# Side-chain replacements in a nanobody directed at an Imm74 family immunity protein

The target was an Imm74 family immunity protein from unclassified Sorangiineae.

Target sequence: MSTIRVVEVTRGHIRVQVGDRSLTIQGEGHLPAPGSPGYLIYANSIRAWDPPHQSDALDLAQKKDILTGVLRHFDAKGTHYTVEGEPT

Starting nanobody, numbered sequentially rather than by an antibody scheme: QVQLQESGGGLVQPGGSLRLSCAASGSSVDFFLMGWYRQAPGKQRELVAAIGVFGSTYYADSVKGRFTISRDNAKNTVYLQMNSLKPEDTAVYYCTAFSITTLRRYWGQGTQVTVSS

Structure prediction before any mutation:
């Protein structure tokens, strides 16, 4: 299984790299800073690879692995977060 | 298996306060993101407040400054302190728990909060 790397976190999304493919997860929050509100991760937005791989298979097990990698990244950075929904 | 039981709902006058409790059983809440949703008649369920594994919090704009979420892991319980209640806060309030280890979400049965003069 390819390593899951969080490459960007903005107010509206989280970009993840998995091997040669990337995926964009929807979110809500502020960029990390002292006193920032929490970051809300929309787990249901893990649906398809970013172009040009949008037609590649993305099954439930892969979605769970990607989400787990994101949560580990946020934990390691000390970023406060919560999750809306769940992978499907 | 996680079961969530809400309590503390009821009828209160505008400006009043209520404290909701959510007792969990079947598993420790130590590795759960805990939260409260509410649903008013004819409206979609909305996230009200959430609290992370290490105590970080999130609040909807409509409740910031009035509601406080907290957790007591020793009692396996999550609380929502609701102050300065308004008629617009009238809803069924649902406790929810999201496991960061299994990535599953659990829901309570809900408790009614009614704010009425």
């Amino acid at each position: 299984m390819s390593t899951i790397r969080v490459v960007e976190v903005t107010r509206g999304h989280i970009r993840v790299q998995v091997g040669d493919r990337s995926l964009t997860i929807q979110g809500e929050g502020h960029l990390p800073a002292p006193g920032s509100p929490g970051y809300l991760i929309y787990a249901n937005s893990i649906r398809a690879w970013d172009p040009p791989h949008q037609s590649d298979a993305l099954d439930l097990a892969q979605k769970k692995d990607i989400l787990t990698g994101v949560l580990r990244h946020f934990d390691a950075k000390g970023t406060h977060y919560t999750v809306e929904g769940e992978p499907t | 298996q996680v079961q969530l039981q809400e309590s503390g709902g009821g009828l209160v006058q505008p400006g009043g306060s209520l404290r909701l409790s959510c007792a969990a059983s079947g598993s420790s809440v130590d590795f759960f993101l805990m939260g409260w949703y509410r649903q008013a008649p004819g409206k979609q369920r909305e996230l009200v407040a959430a609290i992370g594994v290490f105590g970080s919090t999130y609040y909807a704009d409509s409740v910031k400054g009035r509601f406080t979420i907290s957790r007591d892991n020793a009692k396996n319980t999550v609380y929502l302190q609701m102050n300065s209640l308004k008629p617009e806060d009238t809803a069924v309030y649902y406790c929810t728990a999201f496991s960061i280890t299994t990535l599953r979400r659990y829901w309570g049965q809900g408790t009614q909060v009614t704010v009425s003069s």

All structures were computed, not measured, so every effect on binding is a prediction.

1. S56F replaced a CDR2 serine that lay against the target's His80. The variant was predicted to perform better than the starting sequence and became the parent sequence. Phe56 kept the His80 contact and also reached target Ser36 and Pro37, probably because its ring covered surface that serine was too small to span.

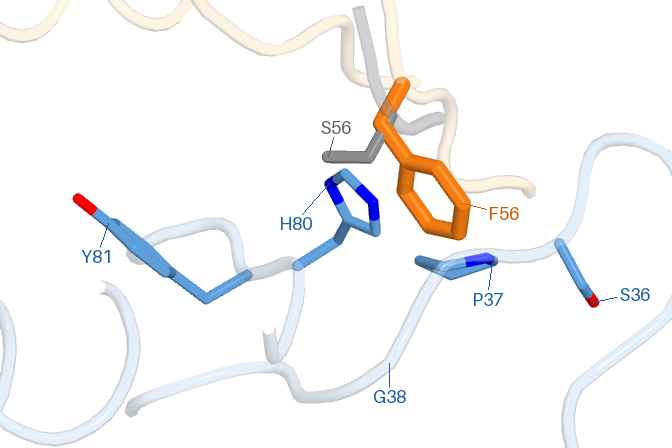
S56F near target Ser36, Pro37 and His80, with the old side chain gray, the new one orange and target residues blue. Only one of the repeated predictions is pictured each time, with dashes for its possible hydrogen bonds; the text goes by what most predictions agree on, which may be fewer bonds.

2. Y58D put aspartate in place of a CDR2 tyrosine that rested on target His30 and Thr82. The model indicated a much weaker interface. No reliable binding arrangement emerged; plausibly, the loss of the ring removed packing while the new charge was repelled by the target's nearby Glu28.

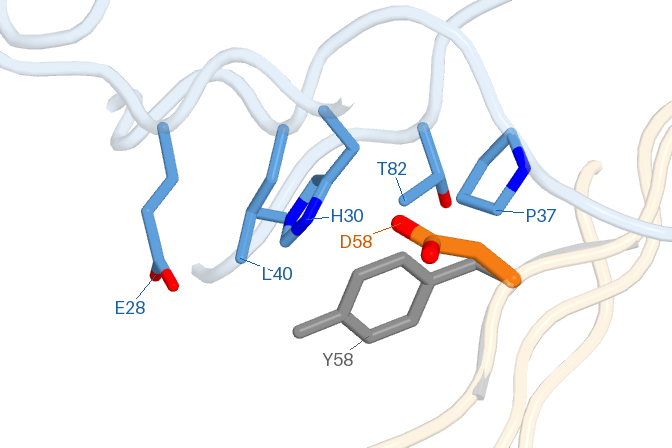
Y58D, overlaid on the parent pose, near target Glu28, His30 and Thr82.

3. L103R changed a CDR3 leucine that leaned on Lys64 and Leu67 in a target helix. Predicted binding dropped sharply. The nanobody could not be placed with confidence, perhaps because arginine brought positive charge beside Lys64 and made a poor partner for the nonpolar Leu67.

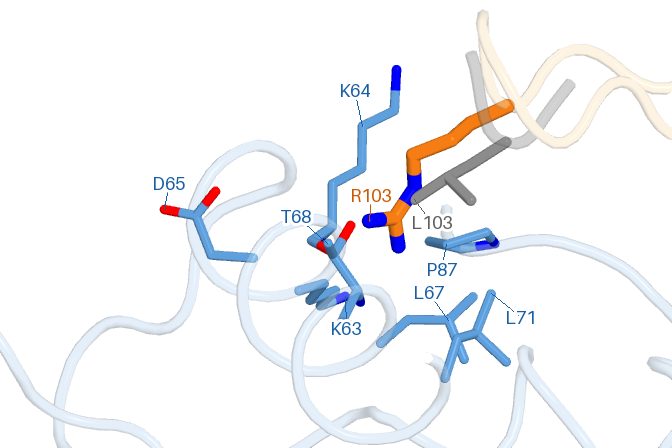
L103R, overlaid on the parent pose, near target Lys64 and Leu67.

4. R105Y replaced a CDR3 arginine that hydrogen-bonded to the backbone of target Val83 and Gly85, lay against Gly85 and Glu86, and bonded to Glu86 through its own backbone. The variant was predicted to perform far worse than the parent sequence. Its placement was uncertain, but one tyrosine hydroxyl probably could not stand in for arginine's several hydrogen-bond donors.

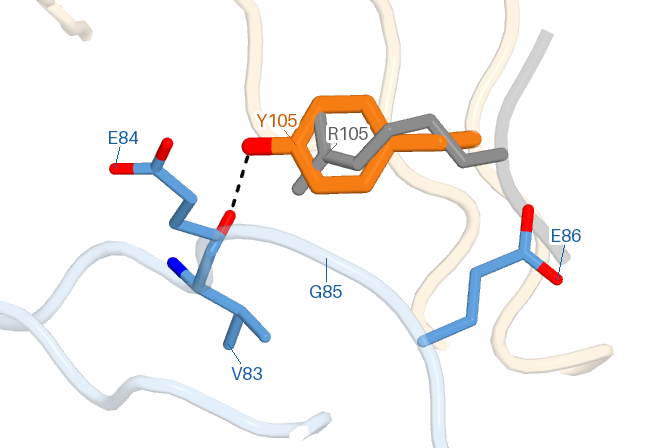
R105Y beside target Val83, Gly85 and Glu86.

5. F56D exchanged the CDR2 ring that touched target Ser36, Pro37 and His80 for aspartate. The modeled interface weakened greatly, with no dependable geometry. Both serine and aspartate thus trailed phenylalanine, suggesting that this patch favored a large nonpolar side chain over a small polar one.

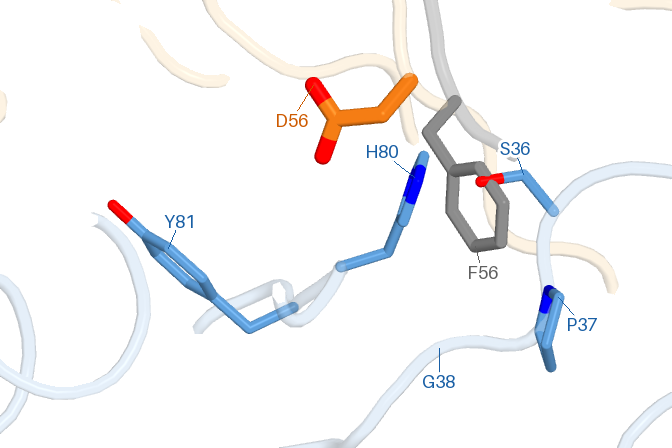
F56D beside target Ser36, Pro37 and His80.

6. A50E and Y58R were made together in CDR2, where Ala50 touched target Thr82 and Tyr58 touched His30 and Thr82. Computed binding fell steeply, and the complex was poorly defined. Glutamate may have crowded the space that alanine occupied, or arginine may have packed less well than tyrosine; the effects could not be separated.

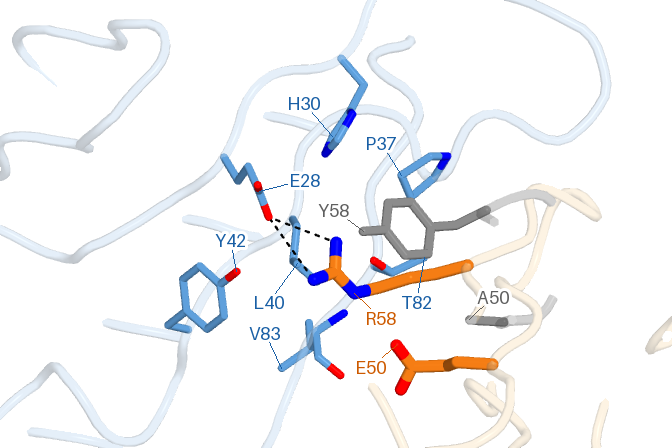
A50E and Y58R near target His30, Leu40 and Thr82.

7. F56S and Y58N replaced two CDR2 rings, the first contacting target Ser36, Pro37 and His80, the second His30 and Thr82. In the prediction, the variant performed far worse than the parent sequence and found no convincing fit. Serine merely restored the starting residue, so Asn58 probably added to the cost by removing more aromatic surface.

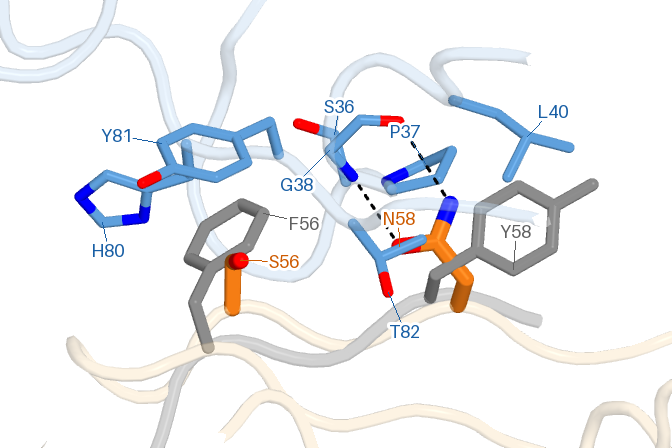
F56S and Y58N near target Pro37, His80 and Thr82.

8. R105V put valine in place of the CDR3 arginine bonded to the backbone of target Val83 and Gly85. According to the model, the interface weakened severely. No trustworthy structure resulted, but valine's short hydrocarbon side chain cannot form hydrogen bonds, which likely explained the loss.

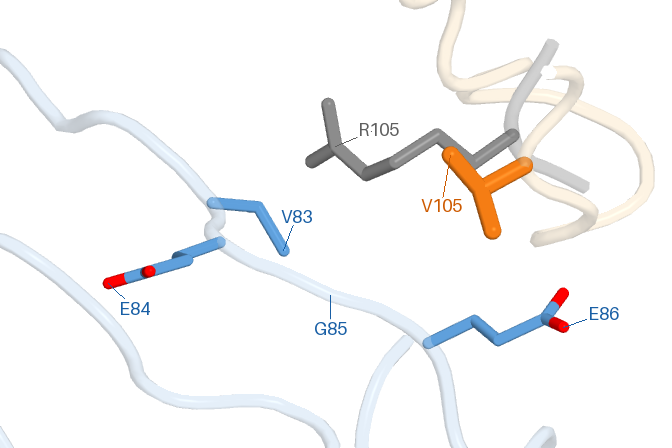
R105V beside target Val83, Gly85 and Glu86.

9. L103F enlarged the CDR3 leucine that touched target Lys64 and Leu67. Predicted binding dropped. Phe103 retained both contacts and added target Thr68, Leu71 and Pro87, yet the binder's Phe56 lost its hold on target Ser36 and Pro37. The bulkier ring may have shifted the nanobody, gaining local packing at the expense of CDR2.

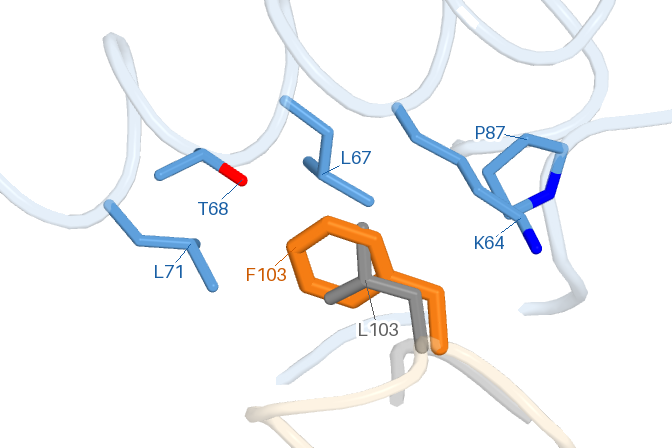
L103F among target Lys64, Leu67, Thr68, Leu71 and Pro87.

10. F98M replaced a CDR3 phenylalanine seated against target Val83 and Glu86. The variant was predicted to fare far worse than the parent sequence, and its position on the target was unresolved. Methionine is also hydrophobic, so the flat, rigid shape of the ring probably mattered.

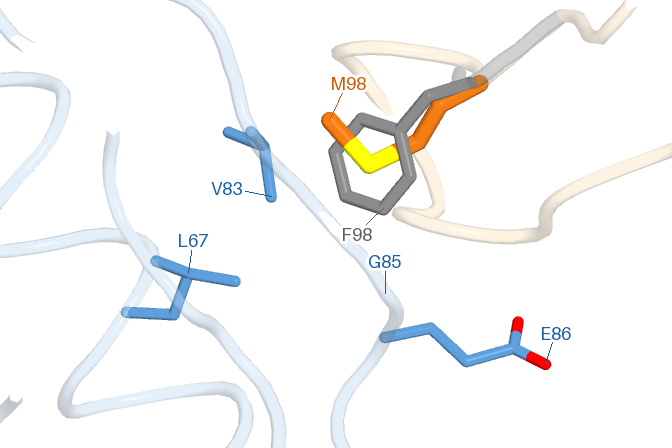
F98M, overlaid on the parent pose, near target Val83 and Glu86.

11. R105K substituted lysine for the CDR3 arginine that bridged the backbone of target Val83 and Gly85. The model showed a much weaker interface, without a reliable arrangement. Positive charge alone was apparently insufficient: lysine's single amine may not span two backbone carbonyls as arginine's broad guanidinium group can.

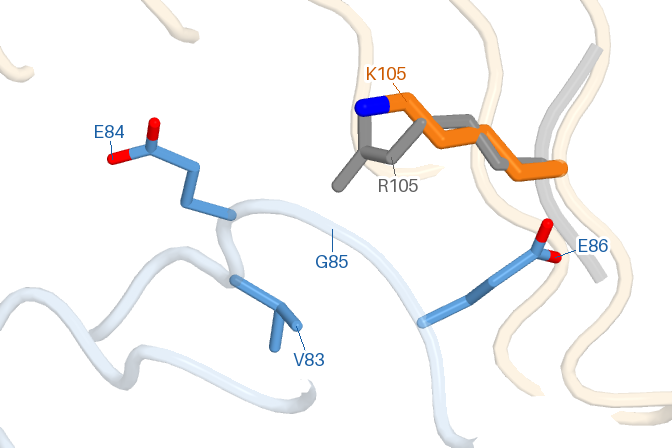
R105K, overlaid on the parent pose, near target Val83 and Gly85.

12. R105W placed tryptophan at the same position, where arginine bonded to target Val83 and Gly85 and lay along Glu86. Expected binding fell sharply, and no clear complex formed in the model. Bulk and one ring NH seemed unable to replace a charged group with several donors.

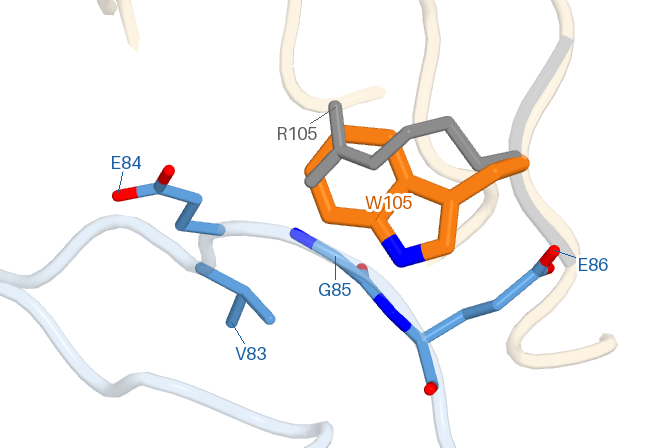
R105W, overlaid on the parent pose, near target Val83, Gly85 and Glu86.

13. L33N changed a CDR1 leucine that sat on the target strand at Tyr81, Thr82 and Val83. The variant's computed performance was far below that of the parent sequence, and its contacts could not be assigned. Asparagine is close to leucine in size, so burying a polar amide was the likely penalty.

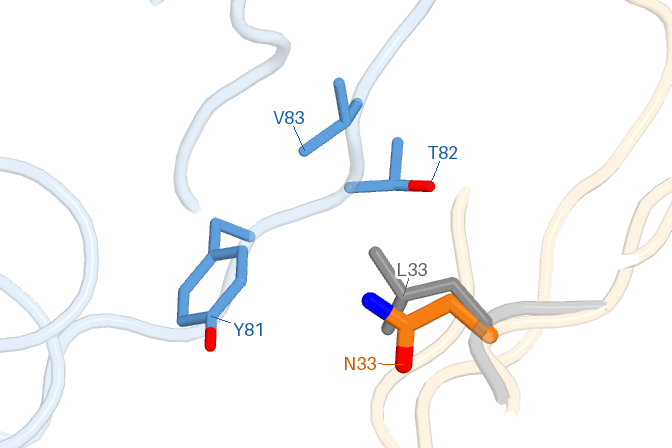
L33N, overlaid on the parent pose, near target Tyr81, Thr82 and Val83.

14. Y58E and Y59E introduced adjacent glutamates into CDR2. Tyr58 had touched target His30 and Thr82, whereas Tyr59 had no consistent partner on the target. The modeled interface weakened greatly and had no settled geometry. This matched the other variants lacking Tyr58, although an effect of Glu59 could not be excluded.

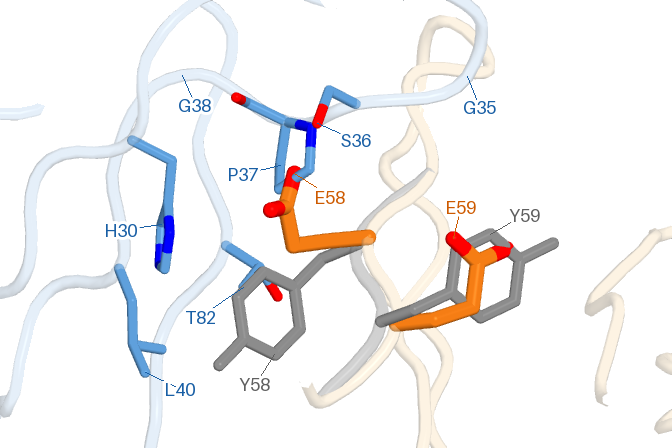
Y58E and Y59E, overlaid on the parent pose, near target His30 and Thr82.

15. T57A and F98I altered a CDR2 threonine that grazed target Ser36 and the CDR3 ring lying on target Val83 and Glu86. Predicted binding dropped steeply, leaving the orientation in doubt. The F98M result made loss of the ring a reasonable suspect, but neither replacement was tested alone.

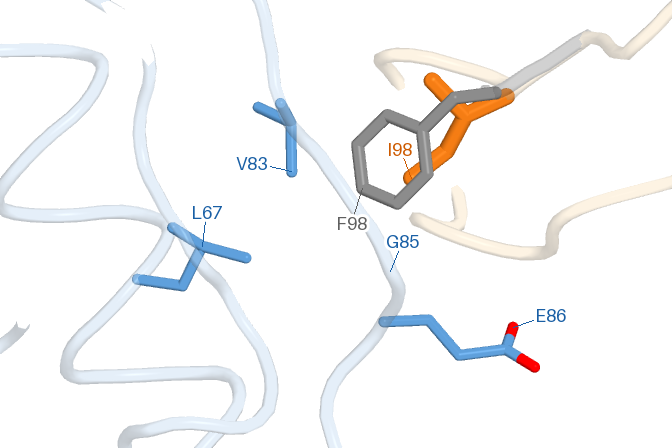
F98I, overlaid on the parent pose, near target Val83 and Glu86.

16. R104H replaced a CDR3 arginine that only brushed target Glu86. The variant was predicted to outperform the parent sequence, which still carried only S56F, and R104H was carried forward. His104 touched Glu86 just as lightly, so local contacts did not explain the gain. Elsewhere, binder Leu47 met target Glu84 and binder Phe54 met target His80, possibly through a small resettling of the nanobody.

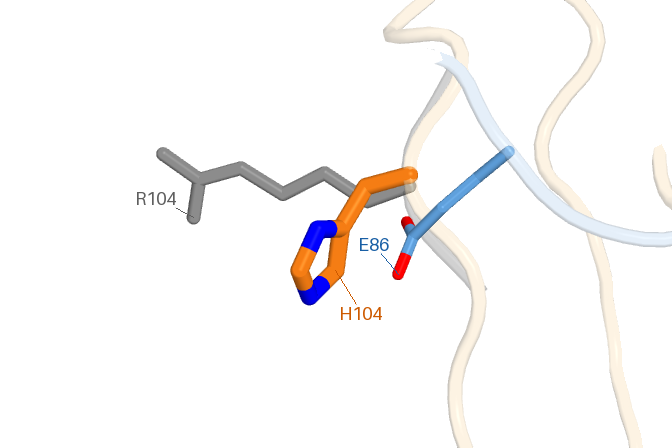
R104H beside target Glu86.

17. F54Y and T102V changed a CDR2 phenylalanine resting on target His80 and a CDR3 threonine in marginal contact with target Lys64. The model indicated a stronger interface, and both replacements entered the parent sequence. Tyr54 stayed on His80, while the backbone of Val102 hydrogen-bonded to Lys64. Binder Phe98 also reached target Leu67, and binder His104 gained a hydrogen bond to target Glu86. CDR3 may have become better seated, though neither replacement could be credited individually.

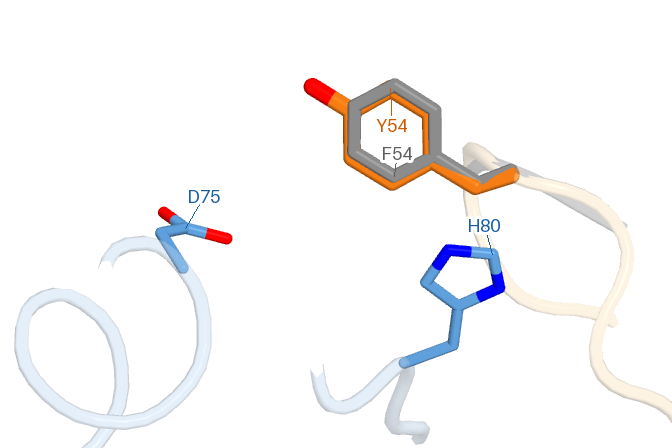
F54Y near target Asp75 and His80.

18. G52T and R105H replaced a CDR2 glycine that skimmed target Tyr81 and the CDR3 arginine bonded to the backbone of target Val83 and Gly85. Computed binding fell greatly, with no credible placement, and the pair was not kept. Histidine was probably too short to reproduce arginine's bonds, although added bulk at position 52 may also have contributed.

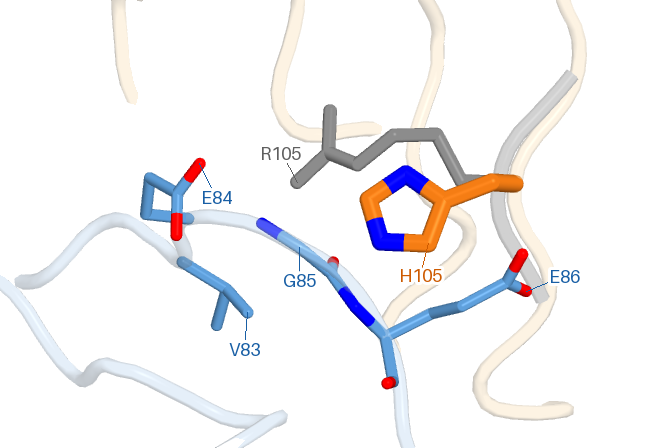
R105H, overlaid on the parent pose, near target Val83 and Gly85.

The best design overall combined F54Y, S56F, T102V and R104H. It was predicted to bind far better than the starting nanobody, through a confidently modeled interface.

Final sequence: QVQLQESGGGLVQPGGSLRLSCAASGSSVDFFLMGWYRQAPGKQRELVAAIGVYGFTYYADSVKGRFTISRDNAKNTVYLQMNSLKPEDTAVYYCTAFSITVLHRYWGQGTQVTVSS

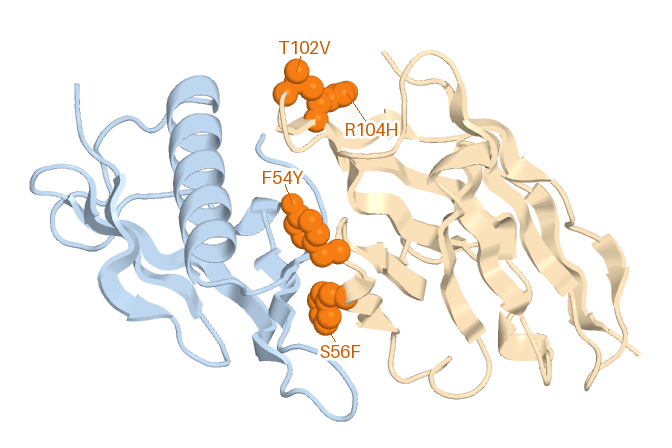
The final complex, with the target pale blue, the binder pale orange and side chains that differ from the start as orange spheres.

The predictions favored a binder that covered the target strand from His80 to Glu84, and the neighboring His30 and Leu40, with nonpolar and aromatic side chains: leucine at 33, phenylalanine at 56 and 98, and tyrosine at 58. They also favored arginine at 105 to bond with the target backbone, and leucine at 103 against the helix. Binder Tyr37, Leu47 and Ile100 made further contacts but were never varied. Gains came from enlarging residue 56 and from adjusting lightly engaged positions, with His104 alone and Tyr54 and Val102 as a pair. The predictions disfavored small polar or charged residues at the main packing positions, loss of the ring at 98, a bulkier residue at 103, and every tested substitute for Arg105, even lysine.